Fitting a minibinder to a PTS EIIA domain

The surface this binder covers is a mix of strands, loops and short helices, with greasy side chains lying among histidines and acidic residues. It belongs to a PTS EIIA type-1 domain-containing protein from unclassified Candidatus Epulonipiscium, and the sequence here may be just one domain of it.

Target sequence: MFFKKKNIYAVANGTVIDITTVNDPVFSSKALGDGVAVIPADGKVSAPMEGEITMLFPTNHAFSVINKDGIEVLVHIGIDTVQLEGKGFKAVAQVGDKVKPGTPVIEVDLDVLKAENIDTTILMIVSDVNGKEIKTLATTAGQKAVSGKTEVISY

The binder is a helical minibinder of 93 residues that faces the target mainly with helices 4 and 5.

Starting design: MDIEEVVDELLENPENVNEVFEYALEEFDEEELEELAERIEERIEENIDEMAKDPKAVIRIERIYFAFRRSGNRELADMMMEALQELKEKREQ

In silico complex, binder last:
């Protein structure tokens, strides 16, 4: 007897990788929670699941969504990108917005980040599991990510 | 460590944030954690001119924000978000 899984989707087009391979010890050690990473192919960053935006950094480089099951996902765009002070980031959504997988949230100018020599890897961290058991679906070989469609975390 | 020593470590040694914060979670009760967040915020306000000029200051505050979030201390994490907003506004003056 199989119960239907619930899924959390890639927030950007690109390549899904194992979060433990990210070049930042806080993220790679899962100190902030288990998750996956996405190496982005373009700068369109979207919501990972149906829910509500509950946090958006004033520098527009990170946001969180909580769903009806109480699962919270943190999306952090790039490594140490808070130091850019919003350069290259544009929010197209706001706290309180209702979203679905693939709803646009942040537009990132990847050329700006690359010119600043910034690692653009996007972190998808389950920052509140609300008592659920989650499973990351990333593989060591990496897999193609399609924003709002590729399943990357299940519970 | 006491609260002031934890504040010093969190704001001066960003590479140790997880270790220092786990110490605080283990040793401090709920009221002491609230005092910790308030003291961090006060320290940022007291040094806002210098911190607004330091590009690494926002990295330190972000790491503290995430530490509070991970431990379930959402209100205390929101205080760190307010500090980031204040730094952004100060830099724009």

Each round mutates the running best and is compared with it. All structures and outcomes here are computed predictions, plausible but untested by measurement.

Round 1. Problem: What does Glu62→Ile do in the binder's helix 4? Solution: It comes out behind in the prediction. The glutamate hydrogen-bonds to the target's His61 and His76 and rests against its Phe57 and Val82. With isoleucine, the binder cannot be placed with confidence. An all-hydrocarbon side chain offers the histidines no hydrogen bonds, which probably explains the loss.

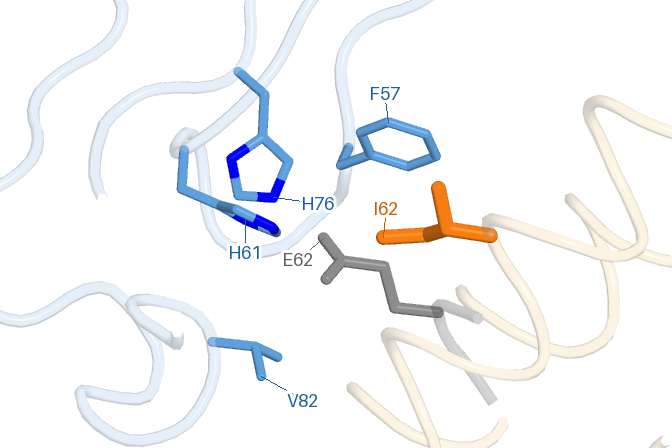
Glu62→Ile near target Phe57, His61, His76 and Val82, with the old side chain gray, the new one orange and target residues blue. Dashes in these pictures mark polar contacts in a single prediction; a bond that most other predictions lack is treated as absent in the text.

Round 2. Problem: How does the binder take Asn18→Tyr in helix 2? Solution: Computed binding stays about level. Asparagine only grazes the target's Val26 and Ala31, while the tyrosine ring settles against Val26. That extra packing seems to be worth little, and asparagine stays.

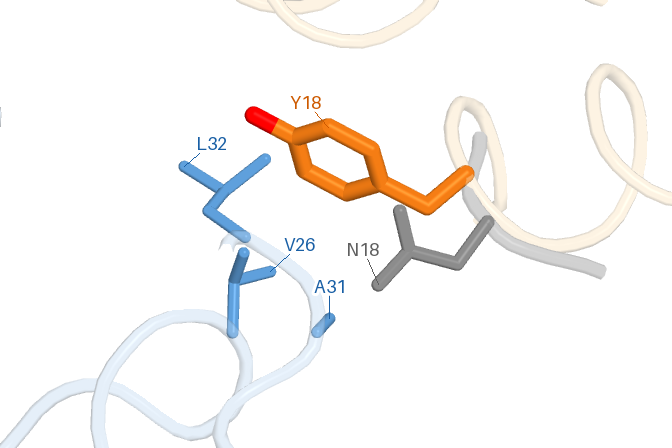
Asn18→Tyr beside target Val26, Ala31 and Leu32.

Round 3. Problem: What follows from Tyr65→Val + Arg70→Trp + Leu84→Met, spread over helices 4 and 5? Solution: The variant is a poorer predicted binder. Arginine's hydrogen bond to the backbone of target Ala31 disappears, and tryptophan merely brushes target Leu32, Leu74 and Ser127. The new valine and methionine both keep contact with target Phe57, the methionine also reaching Pro58 and Val82. The whole binder shifts, however, and no single mutation can be blamed.

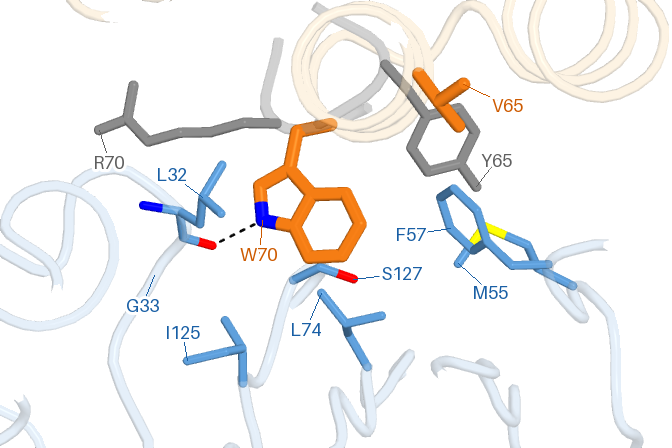
Arg70→Trp and Tyr65→Val with target residues including Leu32, Phe57, Leu74 and Ser127.

Round 4. Problem: Does Ile59→Thr in helix 4 make a difference? Solution: The prediction hardly moves. Isoleucine lies against the target's Asp80, Val82 and Gln83, and threonine trades that packing for a hydrogen bond to Gln83. Binder Arg63 also gains a salt bridge to target Asp24. The changes may offset each other, and the running best stands.

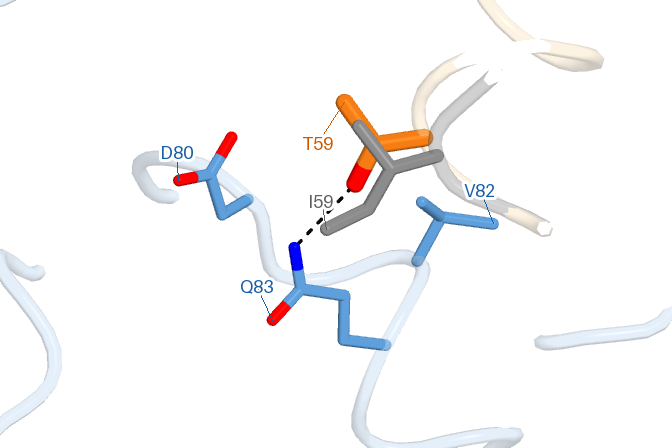
Ile59→Thr next to target Asp80, Val82 and Gln83.

Round 5. Problem: How does the combination Glu62→Val + Arg69→Lys + Leu84→Met fare? Solution: Computed binding goes down sharply. The old side chains hold the target's histidines, Glu72 and Phe57, respectively, and the variant has no reliable placement. Lysine stays positive and methionine stays greasy, whereas valine removes the histidine partner. In light of round 1, valine is the likeliest cause.

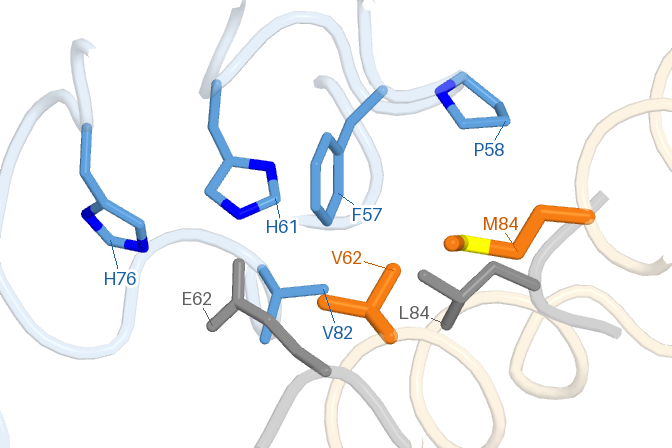
Glu62→Val and Leu84→Met near target Phe57, Pro58, His61 and His76.

Round 6. Problem: What comes of reversing a charge in helix 5 with Lys88→Glu? Solution: The two designs are predicted to bind about equally. Lysine leans on target Pro58, while glutamate only skims the target's Pro58, Thr59 and Val82. The lysine's positive charge appears to contribute little, though it is kept.

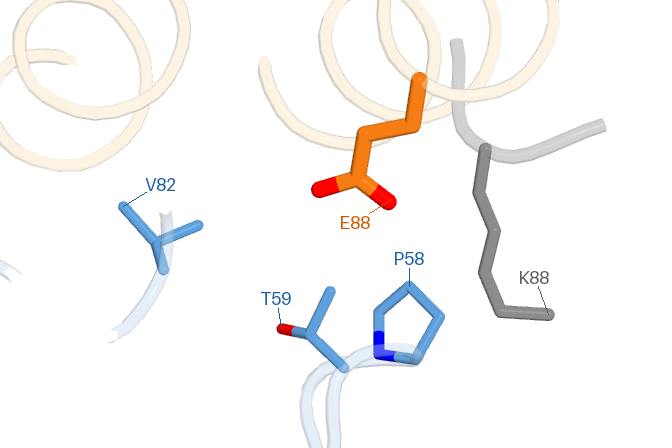
Lys88→Glu facing target Pro58, Thr59 and Val82.

Round 7. Problem: Where does Pro55→Leu + Phe66→Met + Arg91→Asn leave the binder? Solution: It comes out far behind in the prediction. Binder Phe66 sits among the target's Leu32, Phe57, Leu74 and His76, Arg91 pairs with target Glu85, and the loop proline scarcely meets target Gln83. The variant finds no dependable fit. Flexible methionine may fill the hollow less well than a flat ring, but the other mutations could matter too.

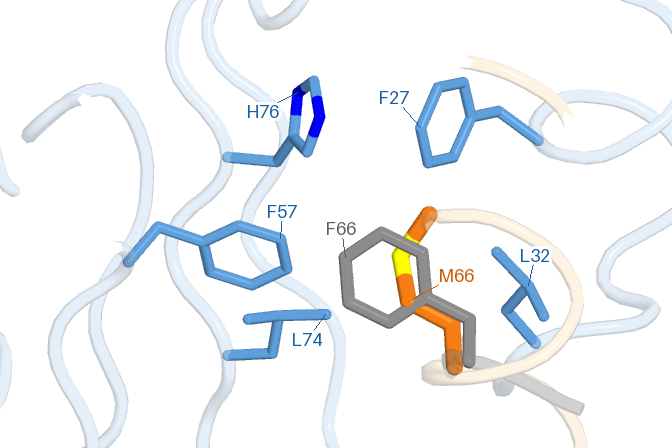
Phe66→Met among target Phe27, Leu32, Phe57, Leu74 and His76.

Round 8. Problem: What is the effect of Asn18→Leu + Ile59→Val + Glu62→Ala? Solution: This is a much poorer predicted binder, and its position on the target is uncertain. The asparagine has little contact to lose, and valine only trims the isoleucine beside target Val82. Alanine cannot hydrogen-bond to the target's histidines as glutamate does, making it the main suspect.

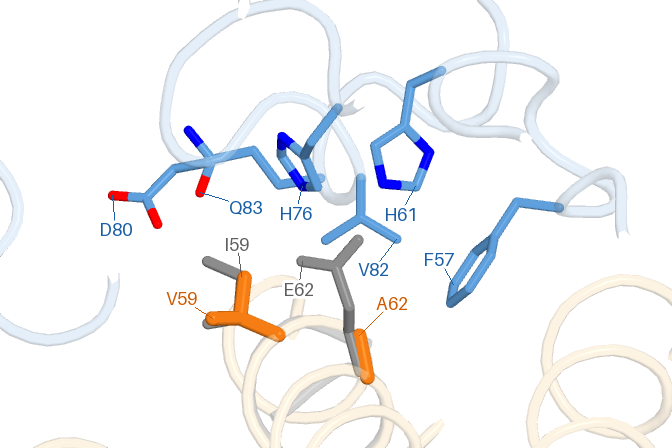
Glu62→Ala and Ile59→Val near target His61, His76, Asp80 and Val82.

Round 9. Problem: How does Arg70→Leu in helix 4 perform? Solution: Computed binding goes down. Leucine still touches target Leu32 and adds Ser127, but arginine's packing and backbone hydrogen bond at target Ala31 are gone. Together with round 3, this suggests that the target's loop wants a hydrogen-bond donor, which greasy bulk does not replace.

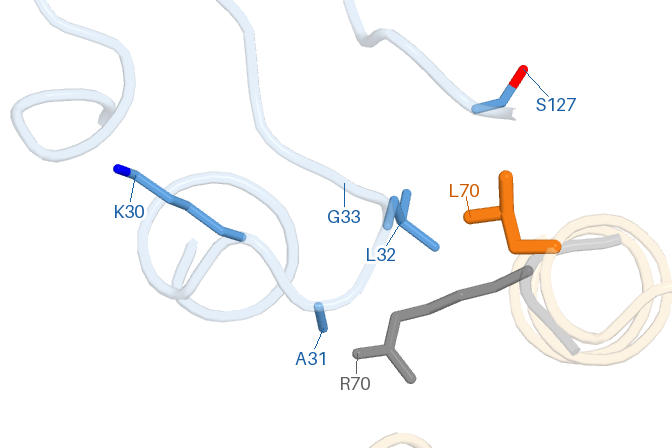
Arg70→Leu beside target Ala31, Leu32, Gly33 and Ser127.

Round 10. Problem: What happens with Arg74→Asp in the binder's helix 5? Solution: Predicted binding is essentially unchanged. Arginine forms a salt bridge with target Glu72, while aspartate makes no lasting contact. Binder Arg69 also pairs with Glu72, which may be why this bridge is dispensable. The arginine remains.

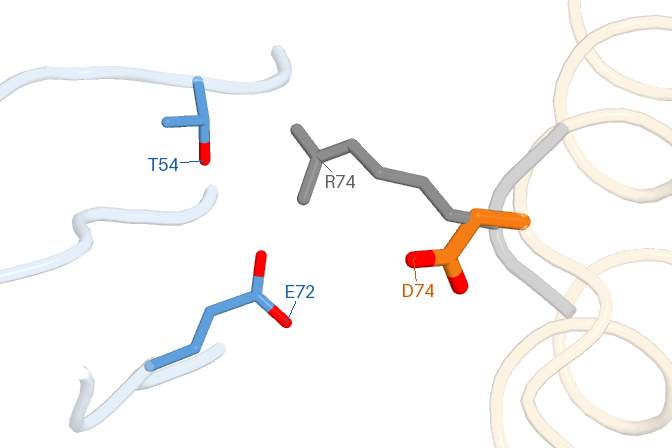
Arg74→Asp near target Thr54 and Glu72.

Round 11. Problem: Does Leu84→Gln in helix 5 alter the picture? Solution: The prediction is roughly a tie, so leucine stays. It packs against target Phe57, which glutamine touches only lightly. Binder Lys88 leaves target Pro58, while binder Arg63 gains target Asp24 and Val26. Several other binder residues surround Phe57, perhaps making this one less important.

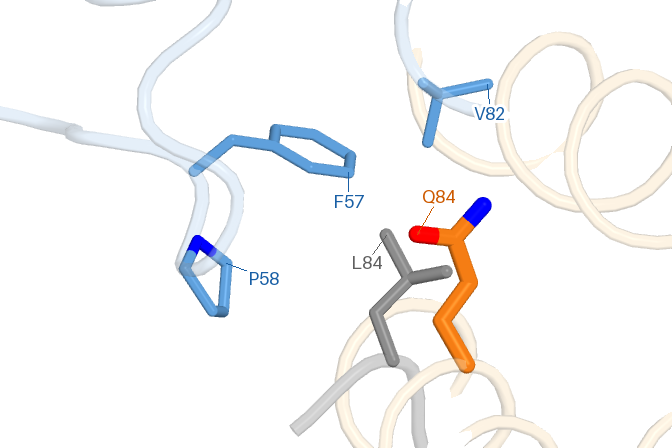
Leu84→Gln next to target Phe57, Pro58 and Val82.

Round 12. Problem: What does Phe66→Asp + Arg74→Lys + Leu84→Tyr produce? Solution: Computed binding drops steeply, and no convincing complex emerges. Binder positions 74 and 84, which meet target Glu72 and Phe57, have each tolerated a substitution. Suspicion therefore falls on aspartate, which would put a charge where the ring lies between target Leu32, Phe57 and Leu74. Burying an unpaired charge is usually costly.

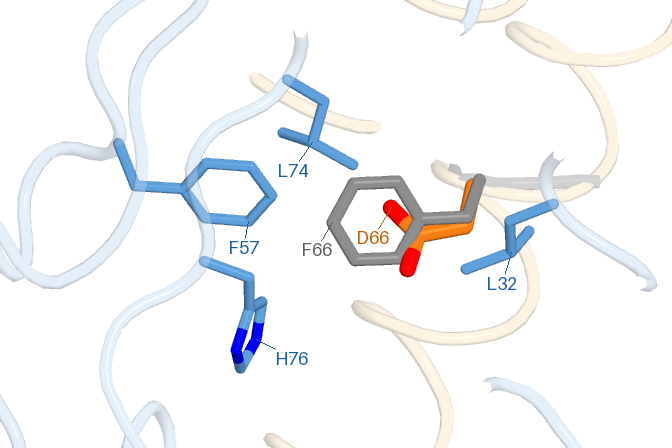
Phe66→Asp, laid onto the earlier design's pose, with target Leu32, Phe57, Leu74 and His76.

Round 13. Problem: How does Ile59→Leu + Glu62→Phe + Arg74→Asn compare? Solution: It falls far behind in the prediction, with no trustworthy binding position. Leucine resembles the isoleucine beside target Val82, and the binder's Arg74 bridge already looks optional. Phenylalanine at binder position 62 is the probable cause: like isoleucine, valine and alanine before it, it cannot supply the glutamate's hydrogen bonds.

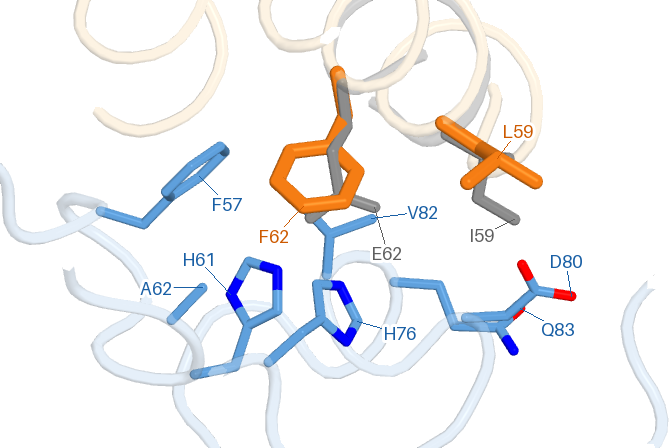
Glu62→Phe and Ile59→Leu, laid onto the earlier design's pose, near target Phe57, His61, His76 and Val82.

Round 14. Problem: What does Ile59→Val do on its own? Solution: Computed binding holds steady, and the mutation is not kept. The shorter side chain retains target Asp80 and Val82 but lets go of Gln83. Binder Lys56 and Arg63 gain salt bridges to target Asp80 and Asp24, respectively. This makes valine an unlikely explanation for round 8.

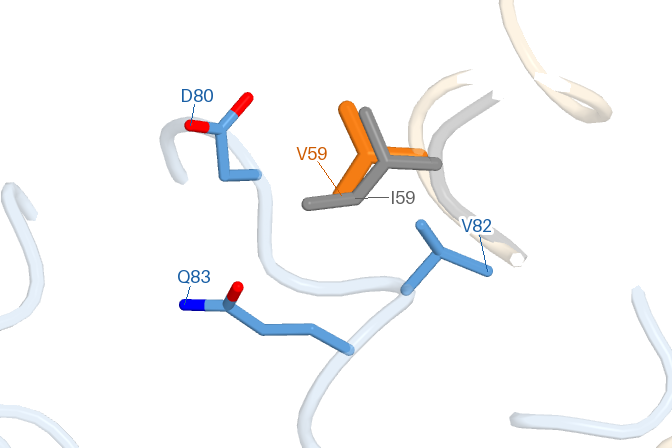
Ile59→Val beside target Asp80, Val82 and Gln83.

Round 15. Problem: What results from Lys88→Phe in helix 5? Solution: The variant is a far better predicted binder and becomes the running best. Where lysine rests on target Pro58, the ring lies against the target's Thr59, Val82 and Glu85. It plausibly covers nonpolar surface that lysine and glutamate leave underused. Binder Arg63 also reaches target Asp24 and Val26, but it does so in rounds 4 and 11 without benefit, so the ring is the likelier explanation.

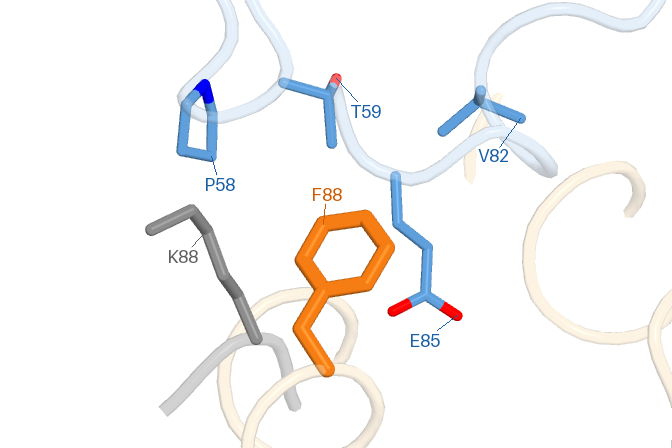
Lys88→Phe with target Pro58, Thr59, Val82 and Glu85.

Round 16. Problem: With binder Phe88 in place, what does Val20→Ala + Ile59→Thr + Arg63→Lys do? Solution: Computed binding goes up, and all three mutations are carried forward. Binder position 20 has no steady target contact before or after, and threonine touches target Asp80 and Val82 more lightly than isoleucine. Lysine keeps arginine's contacts with target Asp24 and Val26 but gives up Asp80, which binder Lys56 takes over. Binder Arg91 gains a hydrogen bond to the backbone of target Gln83. The rearranged polar contacts may help, but no one mutation can be credited.

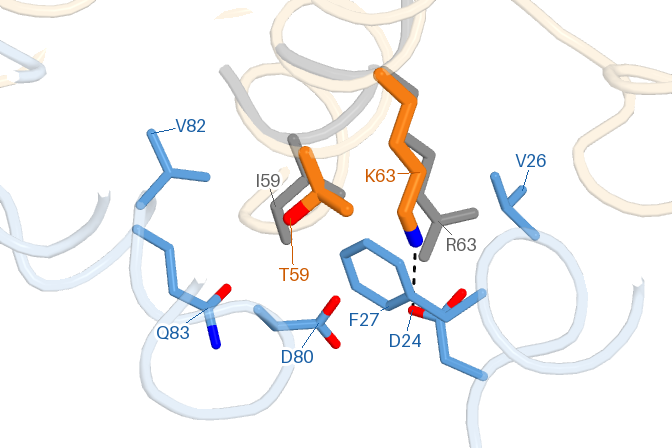
Arg63→Lys and Ile59→Thr near target Asp24, Val26, Asp80, Val82 and Gln83.

Round 17. Problem: How does Pro55→Ala + Phe66→Asn + Arg69→Gln turn out? Solution: It comes out far behind in the prediction. Asparagine keeps only target Leu32, losing the ring's contacts with Met55, Phe57, Leu74 and His76. Glutamine gives up arginine's salt bridge to target Glu72, while alanine, like proline, just grazes target Gln83. The underfilled hollow probably matters most, though the lost bridge may contribute.

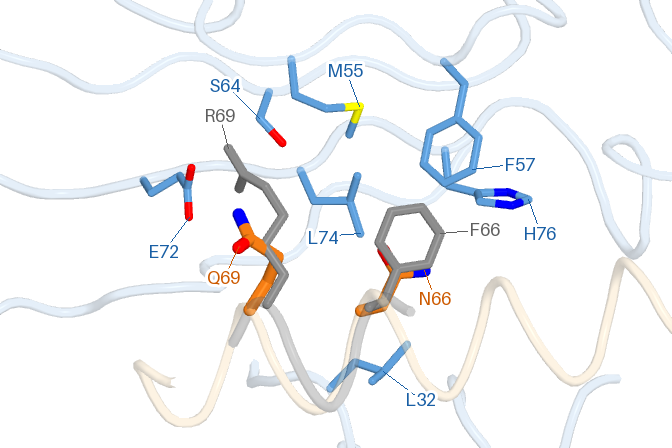
Phe66→Asn and Arg69→Gln with target residues including Leu32, Met55, Phe57, Glu72 and Leu74.

The best design overall is the one from round 16, carrying Val20→Ala + Ile59→Thr + Arg63→Lys + Lys88→Phe. It is a far better predicted binder than the start, and its interface is modelled with confidence.

Final design: MDIEEVVDELLENPENVNEAFEYALEEFDEEELEELAERIEERIEENIDEMAKDPKAVTRIEKIYFAFRRSGNRELADMMMEALQELFEKREQ

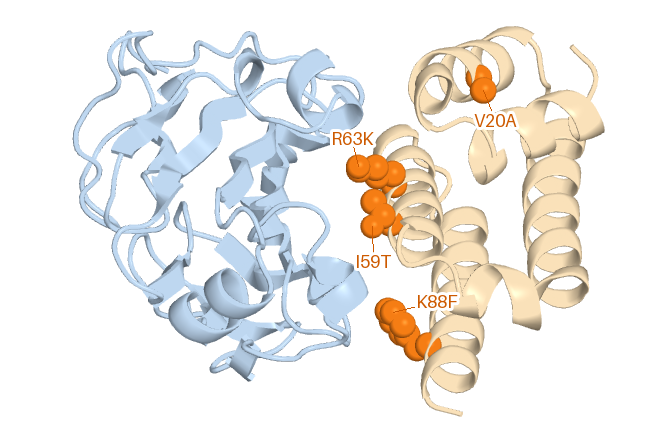
The final complex, with the target pale blue, the binder pale orange and side chains that differ from the start as orange spheres.

So what does this target want? The predictions favor a glutamate at binder position 62, hydrogen-bonding to target His61 and His76, and a phenylalanine at 88 against the target's Thr59, Val82 and Glu85. They also favor phenylalanine at binder position 66, in the hollow lined by target Leu32, Met55, Phe57 and Leu74, although its replacements always come with other mutations. Arginine suits binder position 70, where it can hydrogen-bond to the backbone of the target's Ala31–Leu32 loop.

Around this core, the favored design pairs positive binder residues with target acids: Lys56 with Asp80, Lys63 with Asp24, Arg69 with Glu72 and Arg91 with Glu85. None of these pairs is tested alone. Binder positions 18, 59, 74 and 84 tolerate the single substitutions tried. What the predictions discourage is a nonpolar side chain at binder position 62 or 70 and, less certainly, giving up the ring at 66.